# Tuning a Minibinder Against FabR

The target is FabR from Shigella sonnei, a helix-turn-helix transcriptional repressor. The site is mostly helical, with hydrophobic side chains set among charged and polar ones.

Target sequence: MGIRAQQKEKTRRSLVEAAFSQLSAERSFASLSLREVAREAGIAPTSFYRHFRDVDELGLTMVDESGLMLRQLMRQARQRIAKGGSVIRTSVSTFMEFIGNNPNAFRLLLRERSGTSAAFRAAVAREIQHFIAELADYLELENHMPRAFTEAQAEAMVTIVFSAGAEALDVGVEQRRQLEERLVLQLRMISKGAYYWYRREQEKTAIIPGNVKDE

The starting binder, 69 residues in three helices: MTEAEATEAYKEFLRSARENVLAEAEREGGELSPIAQRQLDLLAYLLENPKSKPFQPNKAVVDALSARS

In silico complex, binder last:
Amino acid sequence: MGIRAQQKEKTRRSLVEAAFSQLSAERSFASLSLREVAREAGIAPTSFYRHFRDVDELGLTMVDESGLMLRQLMRQARQRIAKGGSVIRTSVSTFMEFIGNNPNAFRLLLRERSGTSAAFRAAVAREIQHFIAELADYLELENHMPRAFTEAQAEAMVTIVFSAGAEALDVGVEQRRQLEERLVLQLRMISKGAYYWYRREQEKTAIIPGNVKDE
Amino acid sequence: MTEAEATEAYKEFLRSARENVLAEAEREGGELSPIAQRQLDLLAYLLENPKSKPFQPNKAVVDALSARS
């Protein structure tokens, strides 16, 4: 990266960090103004437009970066499990730690997932789909199950994780631990259920190959 | 874990993220989307400026690296 490109990225970084710092349980992204973000970043409001066309482009950047980093954390958690330990527990612990360390990033994803902006809803949906796809890839390799089963399992698991994450944002440390244990139990139930269901389907197909019916 | 070890662990995290962005682009035909290019620019910046952490590293991951020593 050249010197001018690095200086431009440094300023974009300051704007993104400023925008995240302005969010809270009481302040959504929709309530932010360009002037507030620029002031917090120490940047003239007119200089904002050299980096983003508008505040919405900044918000979409924040969604993309939140998704990128969280997905990378989840990949690293899965890699650590190859050295021993529970995949589900480590993944849940990693996710809950991310939320505790970066609550505004997760608030953004949650709020815009069901918000009023089609562009933001599409961006969050794309990040969630990436989460599902990567978990499905992992499950396919680890459990030797076809994509149809691993995608269904992954979608169910990601849905429950996001729901637990939403609940975790508004509770203290002890309640968060209780949520973590509940989530681990639920994910284990889904994982075993999916595996058992797959094995049962293989038994039916192997016994009566020409008599399989869709339901 | 020393500060130098934590910084190297973070850079490893970033390099792995970069490889995953590139692998995703390859699966999509090899052409970098505007979003992917933006992500690569961010990762290149953070690798050159590792103290600029937009997201705090998970303590559990960092502690696990120090436990190996």

All structures and binding effects described here are computed predictions, and none is an experimental measurement. Each step makes substitutions in the best design so far, and they carry forward only where stated.

## Step 1

Q: The binder's Ile35, on helix 2, only grazes the target's Asp64 and Arg126. What does serine in its place do?

A: Predicted binding is improved, and Ser35 is kept. It hydrogen-bonds to Asp64, which also gains a salt bridge from the binder's Arg38. A small polar group probably suits this charged patch.

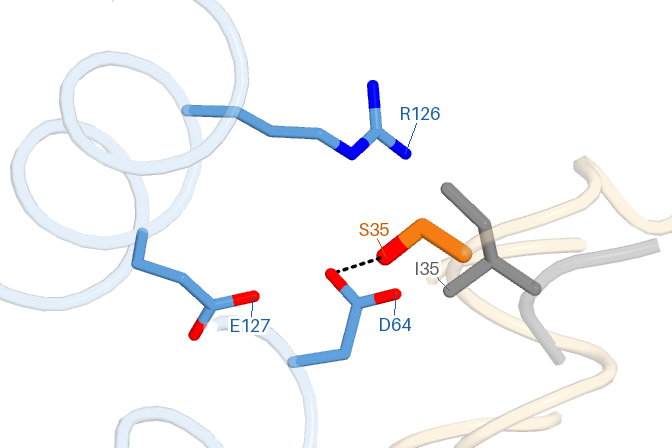
Serine (new, orange) in place of Ile35 (old, gray), with target Asp64, Arg126 and Glu127 in blue. Only one of the repeated predictions is pictured each time, with dashes for its possible hydrogen bonds; only those that persist from model to model count as bonds in the text.

## Step 2

Q: Binder Leu42 rests against target Arg13 and Glu65. On helix 3, Asn58 touches target Leu73 and hydrogen-bonds to Thr94 and Glu97, while binder Arg68 lies against target Arg80. What about tyrosine, isoleucine and serine in their respective places?

A: Predicted binding is essentially unchanged. Tyr42 adds target Met69 and Ser68 hydrogen-bonds to Arg80, but Ile58 loses the asparagine's hydrogen bonds. Gains and losses may cancel.

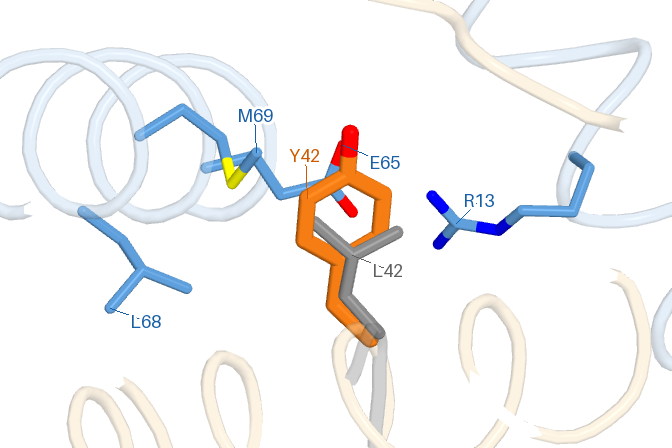
Tyrosine in place of Leu42, with target Arg13, Glu65 and Met69.

## Step 3

Q: Binder Glu24 forms a salt bridge with target Arg71, and binder Asn58 bonds to target Thr94 and Glu97. How do threonine in place of Glu24 and lysine in place of Asn58 fare?

A: The pair scores slightly below the best design so far. Lys58 bonds to target Asn101 instead, and Thr24 cannot form the salt bridge. The new bonds may not quite repay the old.

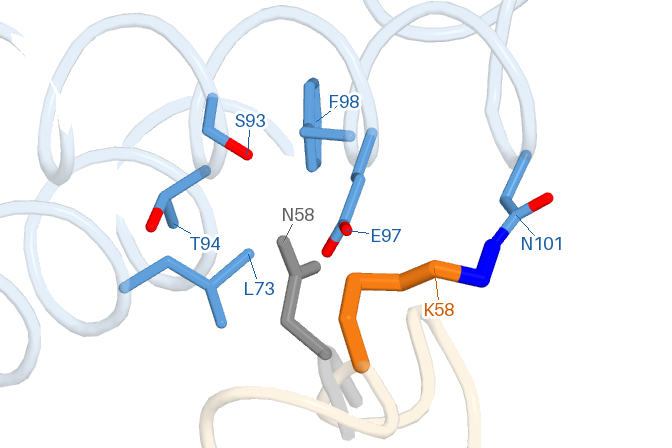
Lysine in place of Asn58, with target Thr94, Glu97 and Asn101.

## Step 4

Q: Binder Tyr45 lies against target Glu9 and Arg13. What happens with tryptophan in its place?

A: The calculation sees about no difference, so tyrosine stays. The larger ring also reaches target Gln6 and Lys10, but extra contact need not be a gain.

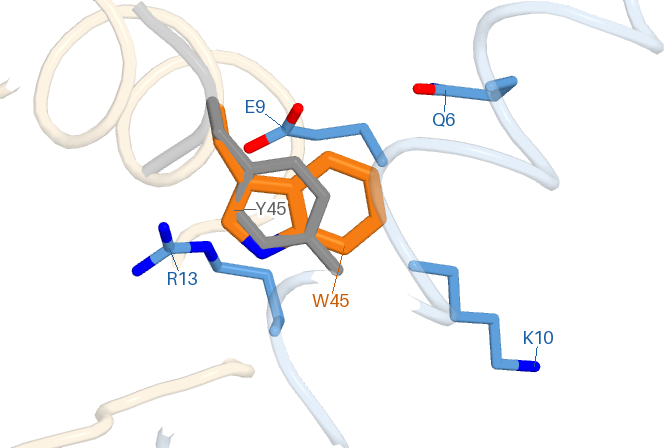
Tryptophan in place of Tyr45, with target Gln6, Glu9, Lys10 and Arg13.

## Step 5

Q: Take isoleucine in place of Ser35, which bonds to target Asp64; serine in place of Asp41, which skims target Glu9; and tyrosine in place of Leu42, beside target Arg13 and Glu65. What follows?

A: Predicted binding is reduced. Tyr42 again reaches target Met69, but Ile35 cannot bond to Asp64. Undoing step 1 is the likeliest cause.

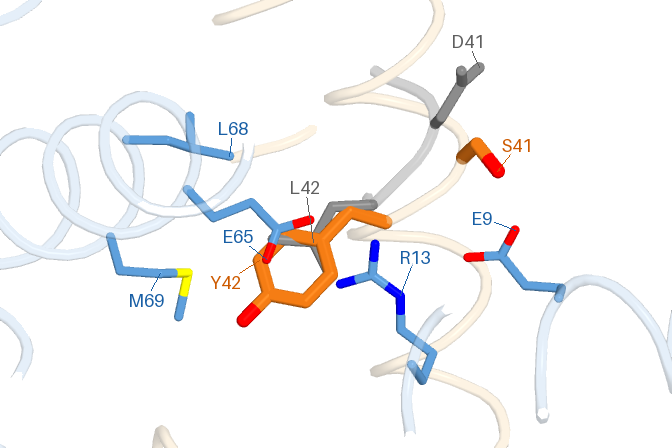
Tyrosine in place of Leu42 and serine in place of Asp41, with target Glu9, Arg13 and Met69.

## Step 6

Q: Binder Tyr45 covers target Glu9 and Arg13, and binder Glu48 hydrogen-bonds to target Gln6. What of glutamine and serine in their respective places?

A: This design is expected to be a weaker binder. Gln45 keeps both neighbors and bonds to the Glu9 backbone, while Ser48 makes no lasting contact. Losing the ring, the Gln6 bond or both could be responsible.

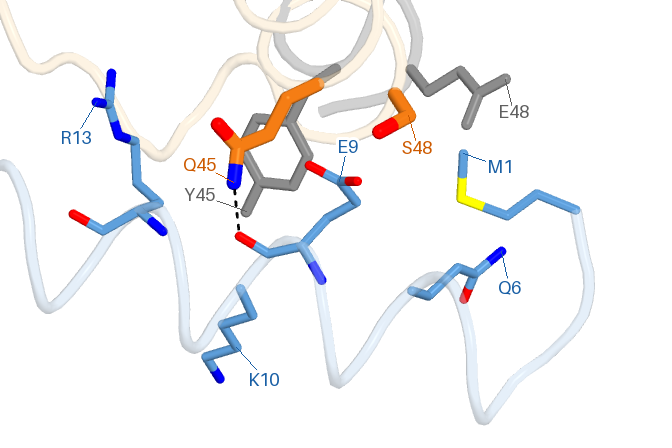
Glutamine in place of Tyr45 and serine in place of Glu48, with target Gln6, Glu9 and Arg13.

## Step 7

Q: And phenylalanine in place of Tyr45, against the same target Glu9 and Arg13?

A: Predicted binding is about the same. The ring keeps both contacts and adds target Lys10, suggesting that the hydroxyl is dispensable.

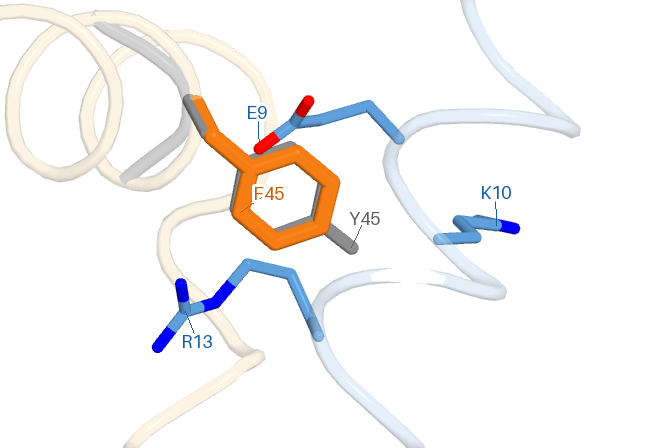
Phenylalanine in place of Tyr45, with target Glu9, Lys10 and Arg13.

## Step 8

Q: Binder Leu43 sits against target Leu68. What does tryptophan in its place do?

A: It is strongly disfavored by the calculation, which finds no reliable arrangement for the complex. The bulky ring may not fit where leucine does.

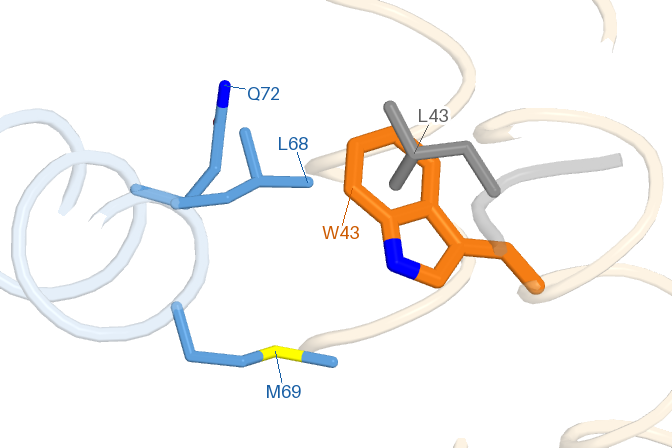
Tryptophan in place of Leu43, with target Leu68, Met69 and Gln72.

## Step 9

Q: Consider histidine in place of Phe13, which touches target Gln72, Leu73 and Gln76; histidine in place of Asn58, bonded to target Thr94 and Glu97; and tryptophan in place of Leu65, against target Arg80. What results?

A: By the model, the design is far less likely to bind. The binder shifts, taking His58 to target Phe20 and Ser21, and Trp65 toward target Ile99 and Leu169. His13 loses Leu73. Several anchors seem disturbed at once, so no single substitution can be blamed.

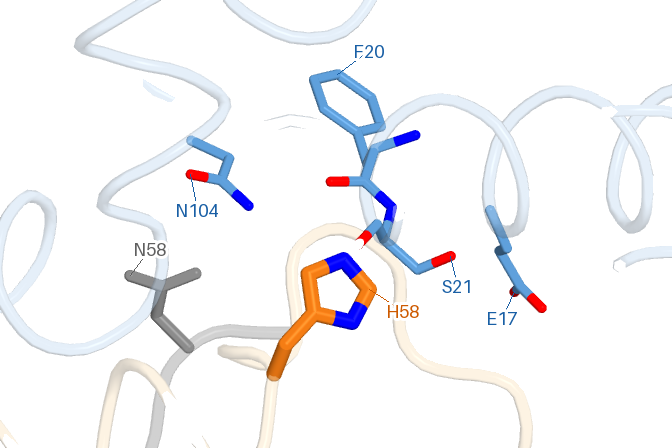
Histidine in place of Asn58, with the old binder overlaid on the new pose, near target Phe20 and Ser21.

## Step 10

Q: Binder Tyr45 meets target Glu9 and Arg13, while binder Val62 has no consistent target contact. What about tryptophan in place of Tyr45 with isoleucine in place of Val62?

A: The pair is favored by the calculation, and both carry forward. Trp45 adds target Lys10, and the binder's Phe13 and Leu42 reach target Met69. Tryptophan alone made no difference, which points to Ile62 or the combination. Ile62 has no lasting target contact, so its effect may be indirect.

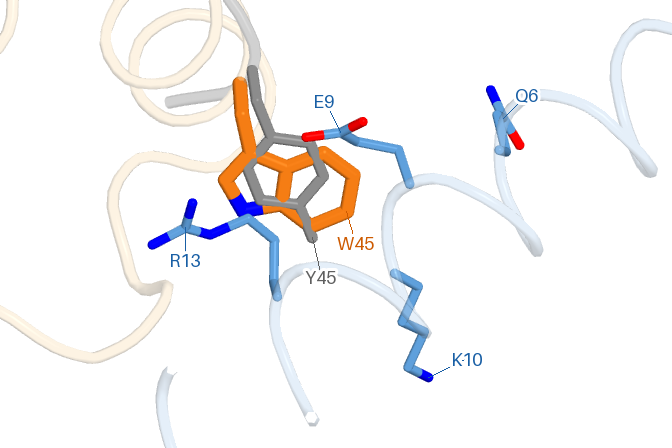
Tryptophan in place of Tyr45, with target Glu9, Lys10 and Arg13.

## Step 11

Q: Binder Ala6, on helix 1, has no regular partner on the target. What happens with leucine in its place?

A: Predicted binding is reduced. Leu6 finds no partner either, and the binder's Phe13 and Leu42 lose target Met69. The added bulk may alter how the helices sit.

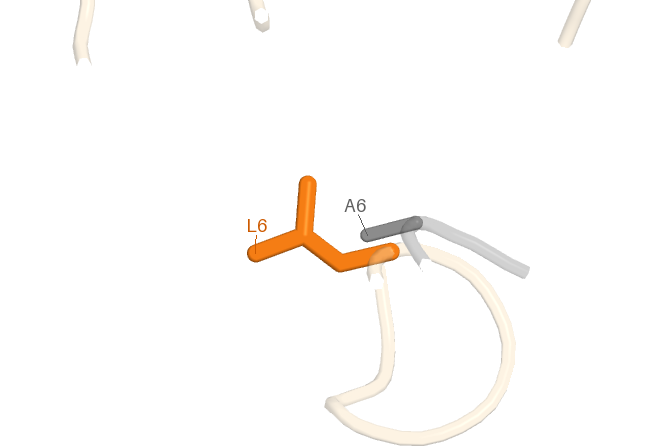
Leucine in place of Ala6, with no target residue near enough to draw.

## Step 12

Q: Neither Glu3 nor Pro57 of the binder steadily touches the target. How do aspartate and serine fare in their respective places?

A: They score about level with the best design so far. Asp3 remains uninvolved and Ser57 only brushes target Glu97 and Asn101, probably too lightly to matter.

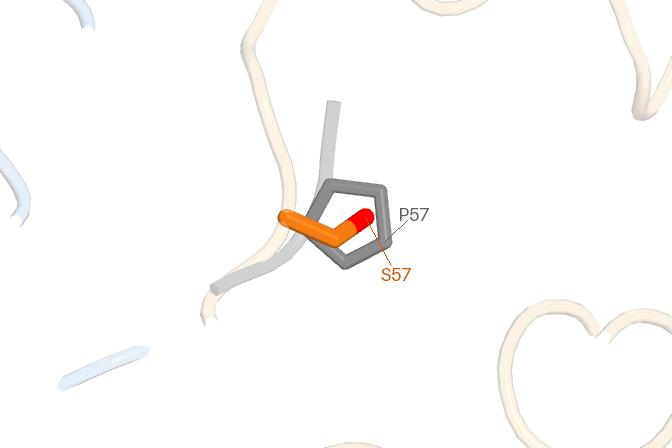
Serine in place of Pro57, with no target residue near enough to draw.

## Step 13

Q: Binder Leu42 now touches target Glu65 and Met69, and binder Trp45 spans target Glu9, Lys10 and Arg13. What of phenylalanine in place of Leu42 and tyrosine in place of Trp45?

A: Predicted binding hardly changes. Phe42 adds target Arg13 and Leu68, and Tyr45 keeps the tryptophan's partners. Both positions appear to tolerate these rings.

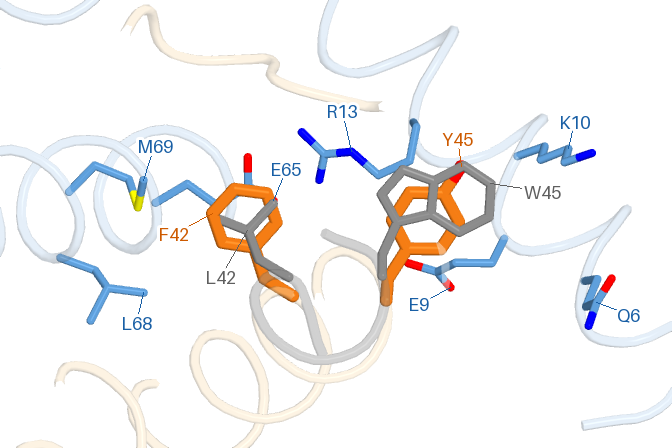
Phenylalanine in place of Leu42 and tyrosine in place of Trp45, with target Glu9, Arg13, Glu65 and Met69.

## Step 14

Q: Suppose valine in place of Asn20, which leans on target Arg75, and glutamine in place of Leu42, against target Glu65 and Met69. What then?

A: The design scores far below the best so far, and the model cannot place it with confidence. Losing a polar group at 20 or a hydrophobic one at 42 might be why, but there are no dependable contacts to check.

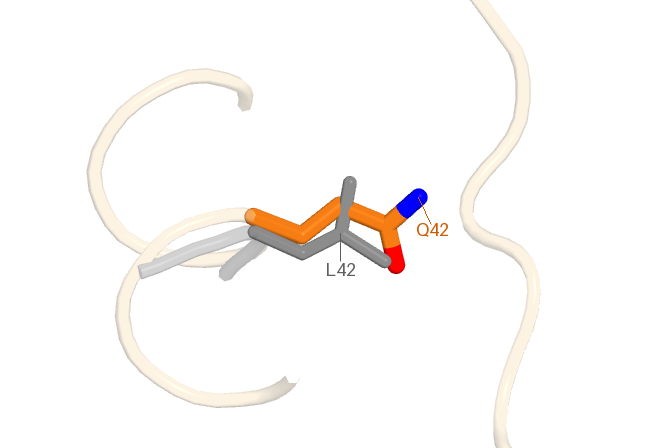
Glutamine in place of Leu42, with the old binder overlaid on the new pose and no target residue near enough to draw.

## Step 15

Q: Binder Phe55 nestles among target Phe20, Glu65, Ser66 and Met69. What does histidine in its place do?

A: A weaker binder is expected. His55 hydrogen-bonds to Glu65 but loses Ser66. Phe20 and Met69 probably prefer the less polar ring.

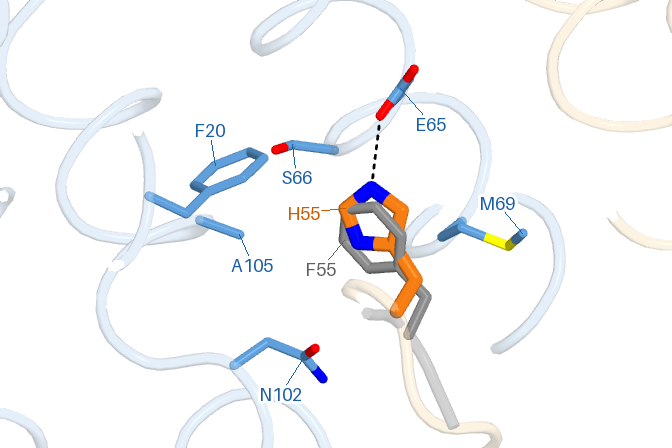
Histidine in place of Phe55, with target Phe20, Glu65, Ser66 and Met69.

## Step 16

Q: What about histidine in place of Ser35, bonded to target Asp64, with alanine in place of Trp45, across target Glu9, Lys10 and Arg13?

A: The calculation disfavors the pair. His35 bonds to target Asp64, Arg126 and Glu127, while Ala45 loses Lys10. Removing the ring may outweigh the new bonds, though neither substitution is tested alone.

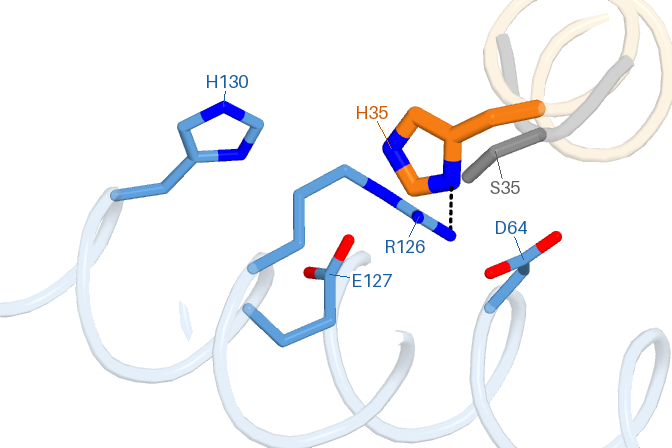
Histidine in place of Ser35, with target Asp64, Arg126 and Glu127.

## Step 17

Q: Binder Lys53 just reaches target Glu17. What happens with tyrosine in its place?

A: Predicted binding is practically unchanged. Tyr53 touches Glu17 just as lightly, suggesting a peripheral position.

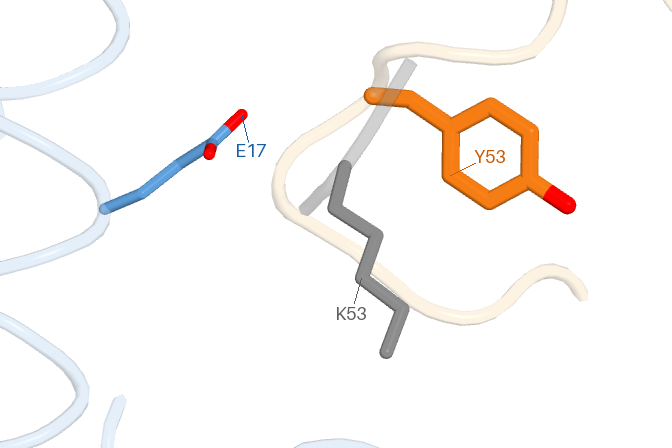
Tyrosine in place of Lys53, with target Glu17.

## Step 18

Q: Binder Leu42 meets target Glu65 and Met69, while binder Pro57 and Ser66 lack lasting target contacts. What of phenylalanine, serine and isoleucine in their respective places?

A: Predicted binding is improved, and all three are kept. The binder shifts: Phe42 adds target Arg13, Ser57 grazes target Asn101 and Asn102, and Ile66 settles against target Arg80. Binder Asn58 now bonds to Asn102. Phe42 and Ser57 each appeared in neutral steps, so Ile66 or the combination may explain the gain.

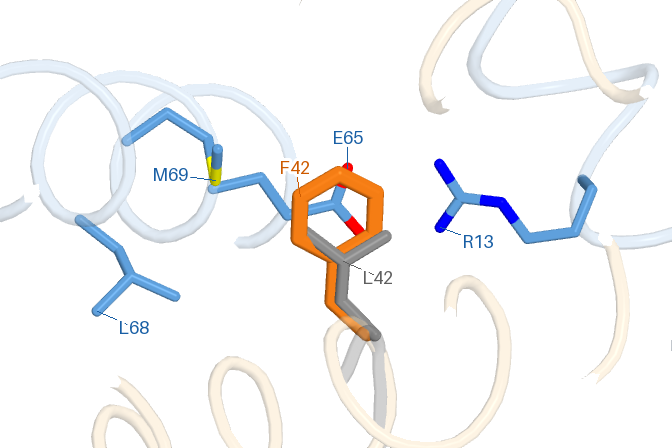
Phenylalanine in place of Leu42, with target Arg13, Glu65 and Met69.

## What FabR wants from a binder

The overall best design, from step 18, carries Ser35, Phe42, Trp45, Ser57, Ile62 and Ile66. It scores far above the start, and its interface is predicted with confidence.

Final sequence: MTEAEATEAYKEFLRSARENVLAEAEREGGELSPSAQRQLDFLAWLLENPKSKPFQSNKAVIDALIARS

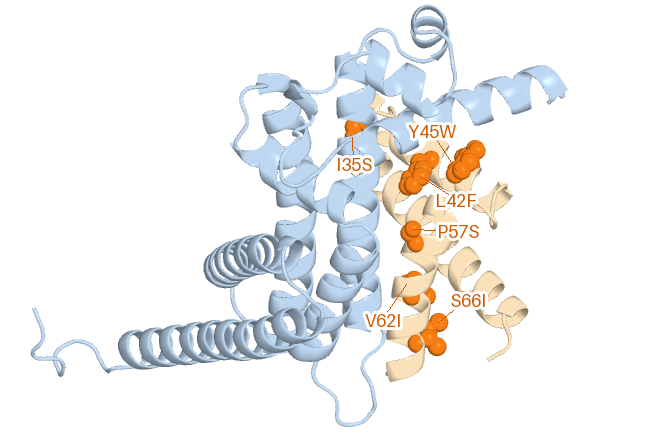
The final complex, with the target pale blue, the binder pale orange and side chains that differ from the start as orange spheres.

The predictions favor a hydrophobic center, with binder Phe13, Phe42 and Leu43 covering target Leu68, Met69 and Leu73. Helix 3 extends it, laying the aliphatic Val61, Ile62, Leu65 and Ile66 along target Leu73, Gln76 and Arg80. An aromatic ring appears to suit binder position 45, over target Glu9 and Arg13.

Around this center, they favor matched polar groups: binder Ser35 and Arg38 for target Asp64, binder Asn20 for target Gln72, binder Glu24 for target Arg71, and binder Asn58 for target Asn102.

They argue against tryptophan at binder position 43, leucine at 6, isoleucine at 35 and histidine at 55. Less certainly, since these came with other substitutions, they discourage glutamine at 42 and removing the ring at 45.